# Side-chain swaps in a minibinder for a Clostridioides difficile ribosomal protein

The target is a ribosomal protein from Clostridioides difficile, possibly a single domain of it.

Target sequence: MSGDDSTLLDLKKGKVNLILIAEDASNNTKKLFKDKSTFRNIPYLFFSTKEEIGFAIGKSPRAVVGIKDENFSKKIIELIEI

Starting binder sequence: DEEEEIEEDAAVIYIPPPKEAKKKGVKGADEIMNKITKIRAEAKKEIAEVKEEEEESEEEKKKKIKKIKKKAALKMLALARKLLQ

The two are predicted to dock like this:
Amino acid sequence: MSGDDSTLLDLKKGKVNLILIAEDASNNTKKLFKDKSTFRNIPYLFFSTKEEIGFAIGKSPRAVVGIKDENFSKKIIELIEI
Amino acid sequence: DEEEEIEEDAAVIYIPPPKEAKKKGVKGADEIMNKITKIRAEAKKEIAEVKEEEEESEEEKKKKIKKIKKKAALKMLALARKLLQ
């Protein structure tokens, strides 16, 4: 069972606190997740690359990462805003 | 009109709250937020040092600060993968 099929379901549930989008993601992917995040009032940030993000989380390259923890999300947002 | 295309490697990982991960038996969940806080504090200190440099242009300072922020954010993500197991 892959874990990828539930990604859009969790976003629809409104349980995601922050969306991270790779700067080298396709324009279609950037638009899709920017629009879905905006519709649900979820903050989003563009940073890094698909390869760097995947390596950090121990996965293949990833264009999008969702954070479901409020405190963790806050720490990332505060870091970018320094 | 073709179907919407998204990259197949677009996936949202689940990073649960440390409290919920602890309930499921994930070891070290309590310490992850402490480590994330230390990473942010260290990055803030490094950024303050860059801002106080007198011999670099504002453009060079901005580049260094962007690198510090990206490196710190990636470190936080690396810690978060422990909550996935």

All structures and outcomes described here are computed predictions, and none has been checked by experiment.

## Variant 1

The starting binder, our first baseline, receives Val12Met, Ile15Thr and Met33Leu. Val12 rests on target Phe33 and Val64, and Met33 on target Asn71 and Phe72. Ile15, in the binder's strand, touches target Ile67 and Phe72 and pairs its backbone with target Lys68.

The result is a large predicted loss. Met12 moves to target Thr7, Gly66 and Lys68, Thr15 loses the backbone pairing, and Leu33 has no stable partner. Reduced hydrophobic contact with both target phenylalanines is a likely cause.

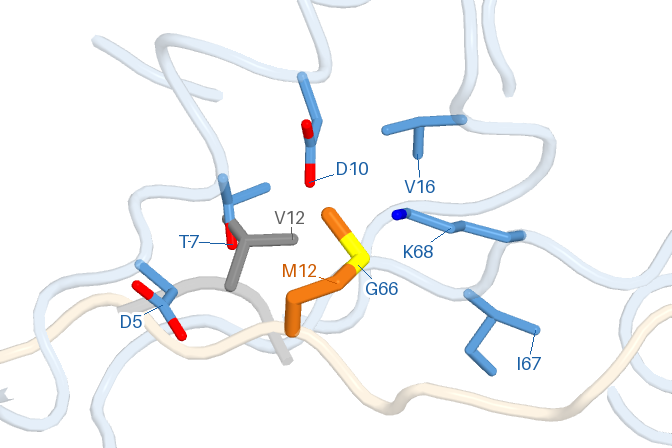
Val12Met near target Thr7, Gly66 and Lys68, with the old side chain gray, the new one orange and target residues blue. Only one of the repeated predictions is pictured each time, with dashes for its possible hydrogen bonds; the discussion ignores those that don't recur across predictions.

## Variant 2

Ile15Thr now accompanies Met76Gly. Both original side chains touch target Phe72, and Met76, in helix 4, also reaches target Leu79.

This variant scores below the baseline. Thr15 touches target Lys68 without the backbone hydrogen bond, and Gly76 only grazes the surface. Threonine is smaller and more polar than isoleucine, and glycine has no side chain, so the pair probably leaves a hydrophobic patch underfilled.

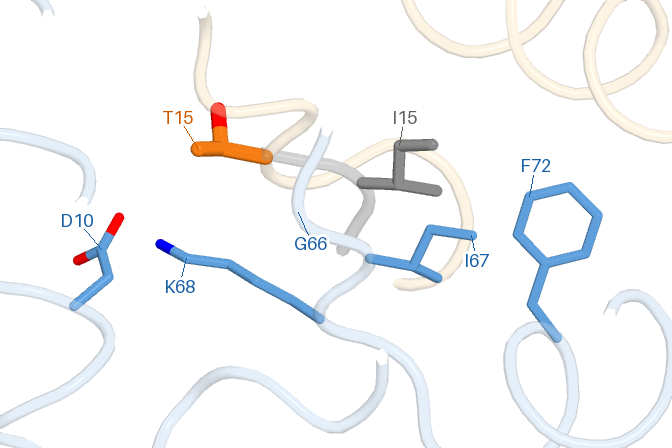
Ile15Thr beside target Ile67, Lys68 and Phe72.

## Variant 3

The swaps are Arg40Phe and Arg81Lys. Arg40, in helix 3, lies against target Lys75 and forms a salt bridge with target Glu78, while Arg81 touches target Ile57.

The pair outperforms the baseline in silico and is carried forward. Phe40 covers target Lys75, Glu78 and Leu79, and Lys81 keeps the old contact. Binder Lys44 now bridges to target Glu78, so the design may gain nonpolar packing while still pairing that charge.

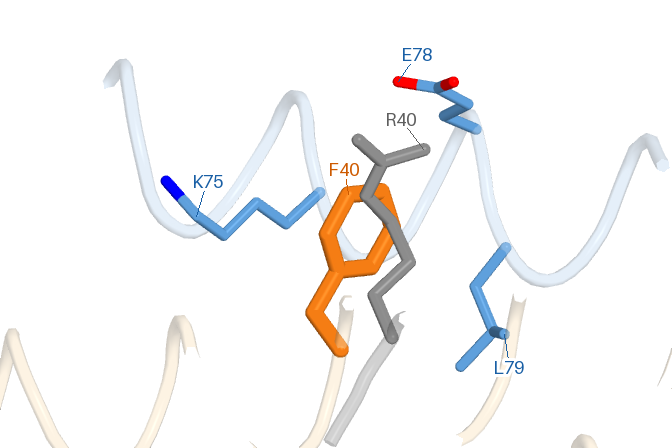
Arg40Phe with target Lys75, Glu78 and Leu79.

## Variant 4

Ile47Tyr and Leu77Phe introduce aromatic rings. Ile47 meets the target's last residue, Ile82, and Leu77 sits against target Leu20 and Phe72.

The predicted effect is strongly negative. Tyr47 keeps its partner and Phe77 adds target Phe47 and Ile67, but binder Lys69 loses its hydrogen bond to the backbone of target Ile80. The rings may be too bulky for the helices to settle, despite the added contacts.

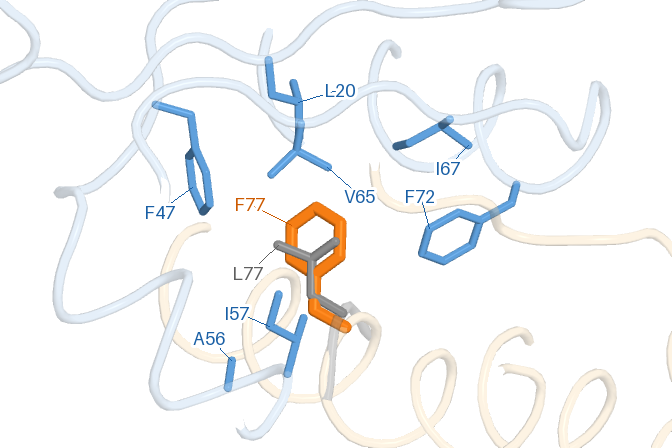
Leu77Phe among target Leu20, Phe47, Ile67 and Phe72.

## Variant 5

Next come Ile15Pro and Thr37Asn. Ile15 contacts target Ile67 and Phe72 and pairs with the backbone of target Gly66 and Lys68. Thr37 touches target Lys75.

The variant scores about level with the baseline, which stays. The binder shifts, placing Pro15 against target Asp69. Proline lacks the backbone NH used in strand pairing, but new contacts, such as binder Phe40 with target Ile82, may compensate.

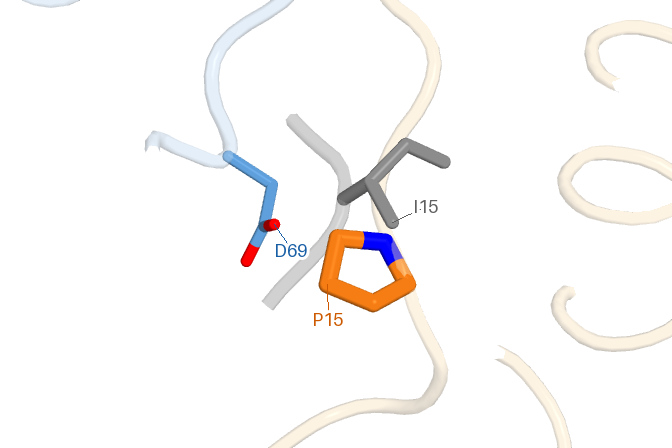
Ile15Pro near target Asp69, with the old binder overlaid on the new pose.

## Variant 6

Phe40Val is paired with Ala73Ser. Phe40 spans target Lys75, Glu78 and Leu79, while Ala73 faces target Phe47.

The predicted effect is roughly neutral, and neither swap is kept. Val40 reaches only target Lys75, and the small Ser73 preserves its contact. Binder Ile13 gains a backbone hydrogen bond with target Val64, perhaps offsetting the missing ring.

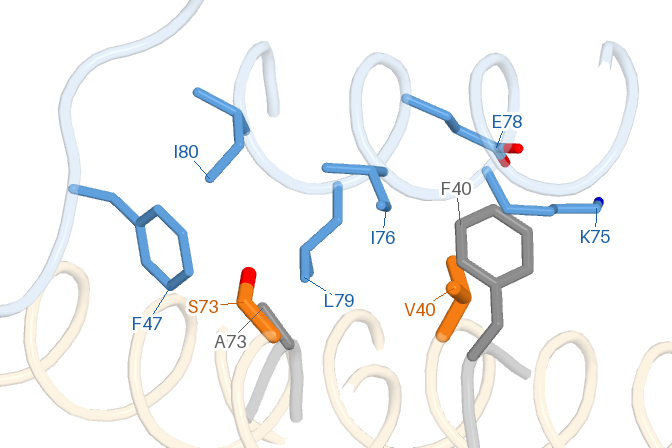
Phe40Val and Ala73Ser with target Phe47, Lys75, Glu78 and Leu79.

## Variant 7

This variant combines Tyr14Glu, Pro17Arg and Glu20Val. Tyr14 lies across target Lys12, Val16, Gly66 and Lys68. Pro17 touches target Lys68 and Asp69, and Glu20 forms a salt bridge with that lysine.

Little changes in silico, so the baseline stands. Arg17 stays on target Asp69, and Val20 has no lasting contact. Glu14 takes over the salt bridge, which may balance its reduced packing and its closeness to the like-charged target Asp10.

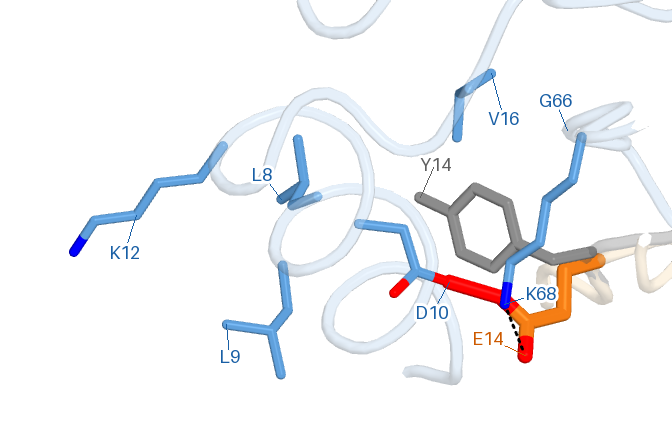
Tyr14Glu near target Asp10, Lys12, Val16 and Lys68.

## Variant 8

Glu3Arg and Lys51Arg alter the edges of the interface. Glu3 has no consistent partner, and Lys51 only brushes target Ile82.

A predicted gain makes this the new baseline. Arg3 touches target Met1, while Arg51 rests on target Ile82 and hydrogen-bonds to its backbone. Arginine's reach and hydrogen-bond donors plausibly suit this chain end, although neither swap is tested alone.

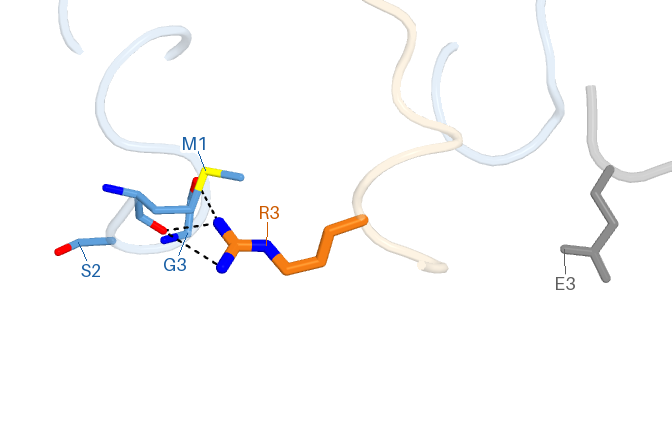
Glu3Arg near target Met1, Ser2 and Gly3, with the old binder overlaid on the new pose.

## Variant 9

Helix 4 receives Ala73Arg and Leu84Phe. Ala73 sits on target Phe47, and Leu84 skims target Ile57 and Lys59.

The variant underperforms in silico. Arg73 extends to target Leu45, Ile76 and Leu79, hydrogen-bonding to the Ile76 backbone, and Phe84 meets target Lys59. Binder Arg51 and Lys69 lose packing near the target's end, suggesting that a long, charged residue at position 73 disturbs this hydrophobic region.

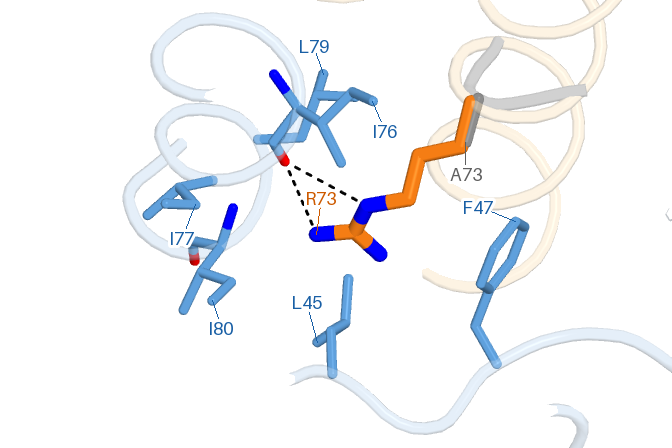
Ala73Arg among target Leu45, Phe47, Ile76 and Leu79.

## Variant 10

The swaps are Tyr14Lys, Pro18Tyr and Arg51Tyr. Tyr14 covers target Val16, Gly66 and Lys68, Pro18 touches target Asp69, and Arg51 holds target Ile82.

Together they give a predicted loss. Lys14 forms a salt bridge with target Asp10 and a hydrogen bond with target Ser6, and the Tyr18 backbone bonds to target Asp69. These polar links apparently cannot replace the ring at position 14 and the hydrogen bond lost at position 51.

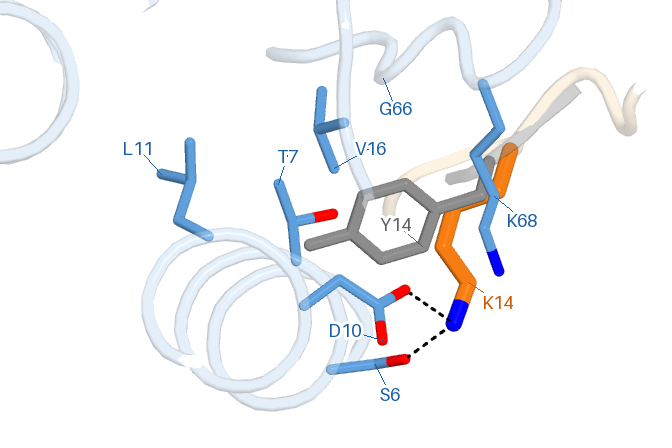
Tyr14Lys with target Ser6, Asp10 and Lys68.

## Variant 11

Arg3Ala, Asp9Asn and Ala80Gly come together. Arg3 touches target Met1, loop residue Asp9 pairs its backbone with target Ala63, and Ala80 meets target Phe72.

This variant scores above the baseline and replaces it. Asn9 keeps the pairing and adds contact with target Pro61, while Ala3 and Gly80 hardly touch the target. A neutral amide may sit more easily there than a charged carboxylate, but the contacts explain the gain only weakly.

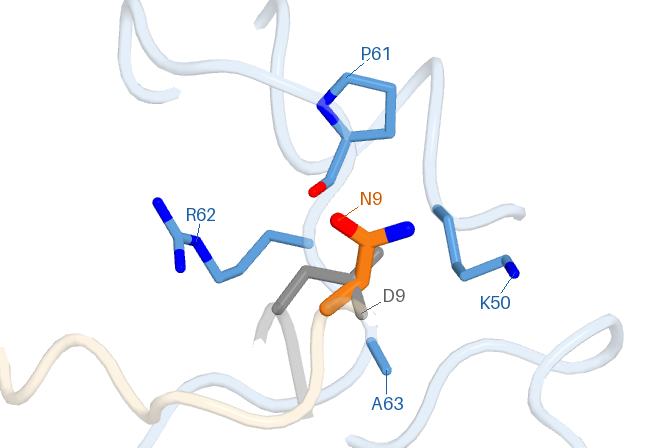
Asp9Asn beside target Pro61, Arg62 and Ala63.

## Variant 12

Here the swaps are Ile6Glu, Tyr14Asn and Thr37Asn. Ile6, in helix 1, nestles against target Leu8, Asn28 and Leu32. Tyr14 covers target Val16, Gly66 and Lys68, and Thr37 grazes target Lys75.

The predicted effect is negative. The binder moves, Glu6 finds no stable partner, and both asparagines make only faint contact. Putting a charge beside leucines and removing the strand's ring are both plausible causes.

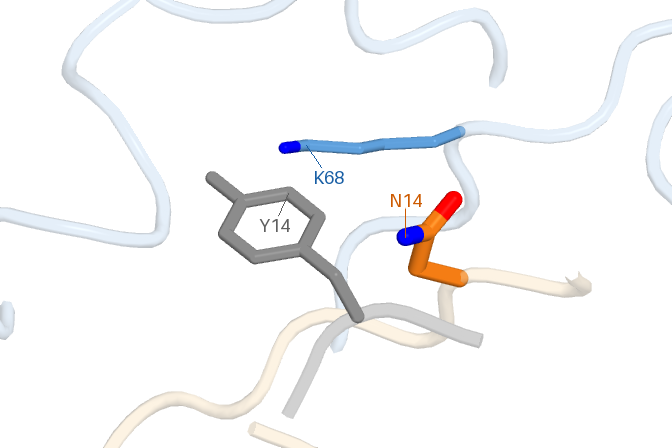
Tyr14Asn near target Lys68, with the old binder overlaid on the new pose.

## Variant 13

Ile6Val joins Arg51Trp and Lys69Pro. Ile6 touches target Leu8, Asn28 and Leu32. Arg51 and Lys69 both hydrogen-bond to the backbone of target Ile82, and Lys69 also to that of target Ile80.

In silico, the combination underperforms. Val6 retains only target Asn28, Trp51 has no steady partner, and Pro69 touches target Leu79 and Ile82 without hydrogen bonds. The lost bonds probably matter, and proline may also strain helix 4.

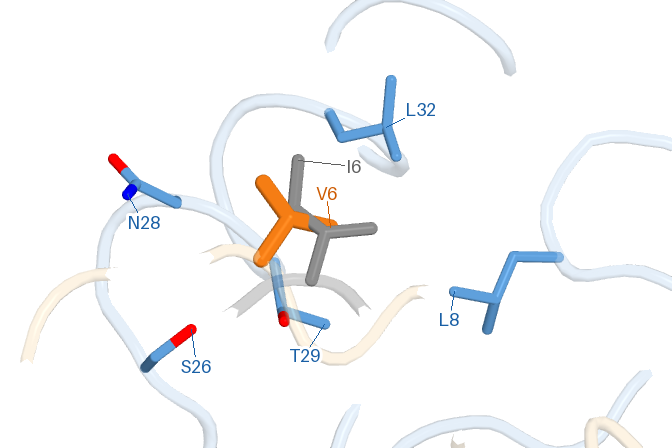
Ile6Val with target Leu8, Asn28 and Leu32.

## Variant 14

This variant carries Ile15Phe, Met33Lys and Leu77Ile. Ile15 fits against target Val65, Ile67 and Phe72, Met33 against target Asn71 and Phe72, and Leu77 against target Leu20 and Phe47.

It scores far below the baseline. Ile77 keeps its partners, but the binder shifts, Lys33 disengages, and Phe15 trades its strand pairing for a backbone bond to target Asp69. Extra bulk and a new charge around target Phe72 likely spoil the fit.

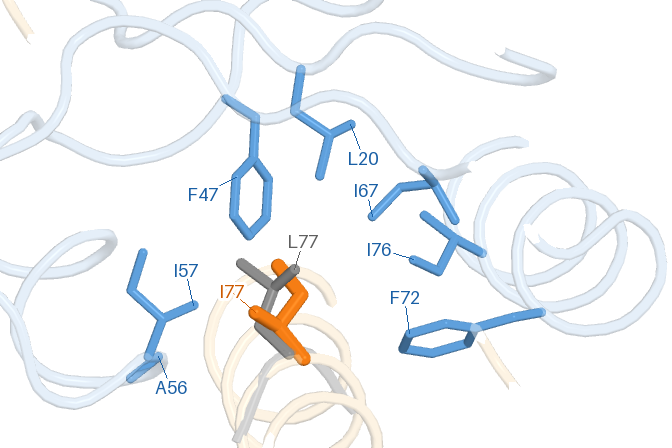
Leu77Ile among target Leu20, Phe47 and Phe72.

## Variant 15

Tyr14Asn and Ile15Val change neighboring strand residues. Between them, the originals cover target Val16, Val65 through Lys68, and Phe72.

The outcome is a predicted loss. Neither new residue keeps a stable contact, and in the shifted pose binder Ile6 leaves its partners too. Even with a conservative swap at position 15, shrinking both side chains seems to unseat the strand.

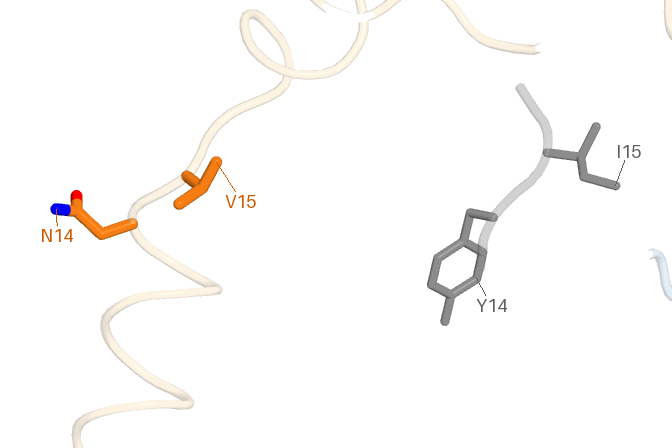
Tyr14Asn and Ile15Val, with the old binder overlaid on the new pose and no target residue close enough to draw.

## Variant 16

Ile13Tyr accompanies Phe40Val. Ile13 touches target Ile57 and Arg62 and pairs with the backbone of target Gly66. Phe40 spans target Lys75, Glu78, Leu79 and Ile82.

The pair scores below the baseline. Tyr13 keeps the pairing but exchanges target Arg62 for Val65, while Val40 loses target Leu79 and Ile82. Since Phe40Val is tolerated in variant 6, the tyrosine or the changed background may be responsible.

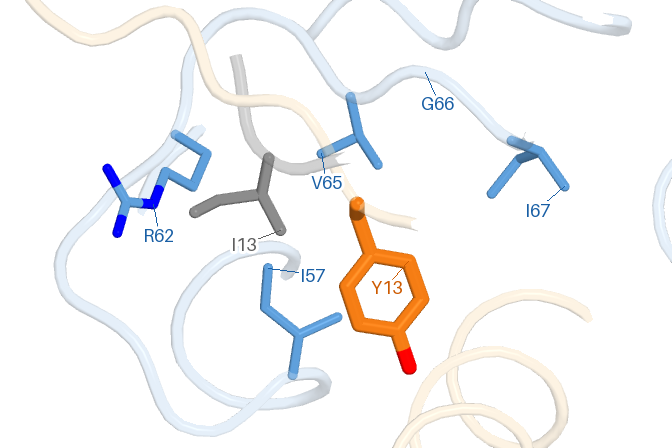
Ile13Tyr near target Ile57, Arg62, Val65 and Gly66.

## Variant 17

The swaps are Ala10Gly and Ile36Leu. Ala10 lightly touches target Thr29, Phe33 and Ala63, and Ile36 rests on target Phe72 and Lys75.

A large predicted loss follows. Gly10 only brushes target Ala63, Leu36 keeps just target Phe72, and the binder repositions, pulling its Ile6 off its partners. Glycine may loosen the loop before the strand, though the local contacts hardly explain so large an effect.

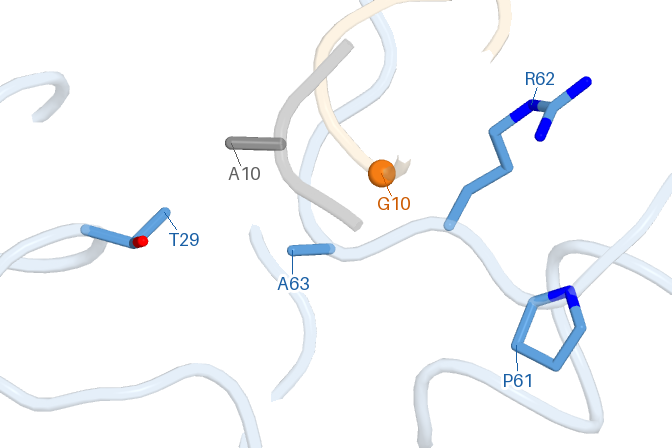
Ala10Gly beside target Thr29, Pro61 and Ala63.

## Variant 18

Tyr14Asn is combined with Ala78Ser. Tyr14 lies on target Val16, Gly66 and Lys68, and Ala78 just reaches target Ala56.

The variant underperforms in silico. Ser78 settles against that alanine, but Asn14 retains only target Lys68 and the pose changes. Every variant with Asn14 shifts and scores lower, which points toward this swap without isolating it.

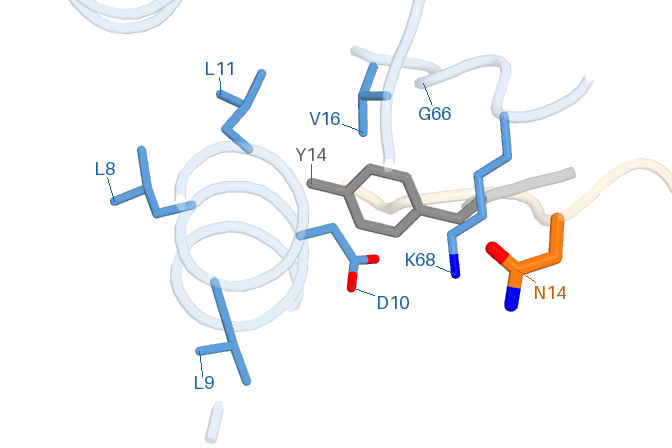
Tyr14Asn with target Val16, Gly66 and Lys68.

## What the predictions favor

The best design is variant 11, which scores far above the start. It carries Glu3Ala (by way of arginine), Asp9Asn, Arg40Phe, Lys51Arg, Ala80Gly and Arg81Lys.

Final binder sequence: DEAEEIEENAAVIYIPPPKEAKKKGVKGADEIMNKITKIFAEAKKEIAEVREEEEESEEEKKKKIKKIKKKAALKMLALGKKLLQ

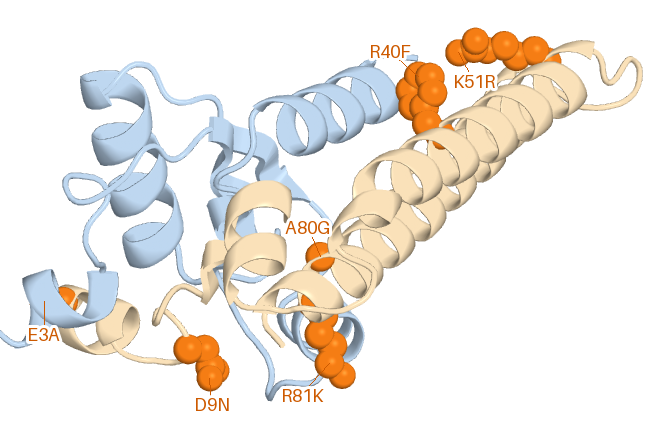
The final complex, with the target pale blue, the binder pale orange and side chains that differ from the start as orange spheres.

The predictions favor a binder strand, Ile13 to Ile15, that pairs with the backbone of target Gly66 and Lys68. Its isoleucines supply medium-sized hydrophobic side chains, and Tyr14 a broad ring. Glu14 and Pro15 are each tolerated in one combination, but the other replacements tried here accompany predicted losses.

Around target Phe72, Phe47 and Leu20, the models prefer the binder's nonpolar Met33, Ile36, Met76 and Leu77, with a small residue at position 73. At the target's C-terminal end, they favor long hydrogen-bond donors, binder Arg51 and Lys69, alongside Phe40, whose ring is not always needed. Ahead of the strand, they favor hydrophobic Ile6 against target Leu8 and Leu32, and neutral Asn9 beside target Pro61.

Because the swaps come in groups, lessons about single positions remain inferences. The predictions argue against adding charge at the hydrophobic contacts, crowding positions 15, 73 and 77, placing glycine at position 10 or 76, and giving up the hydrogen bonds to the target's last residues.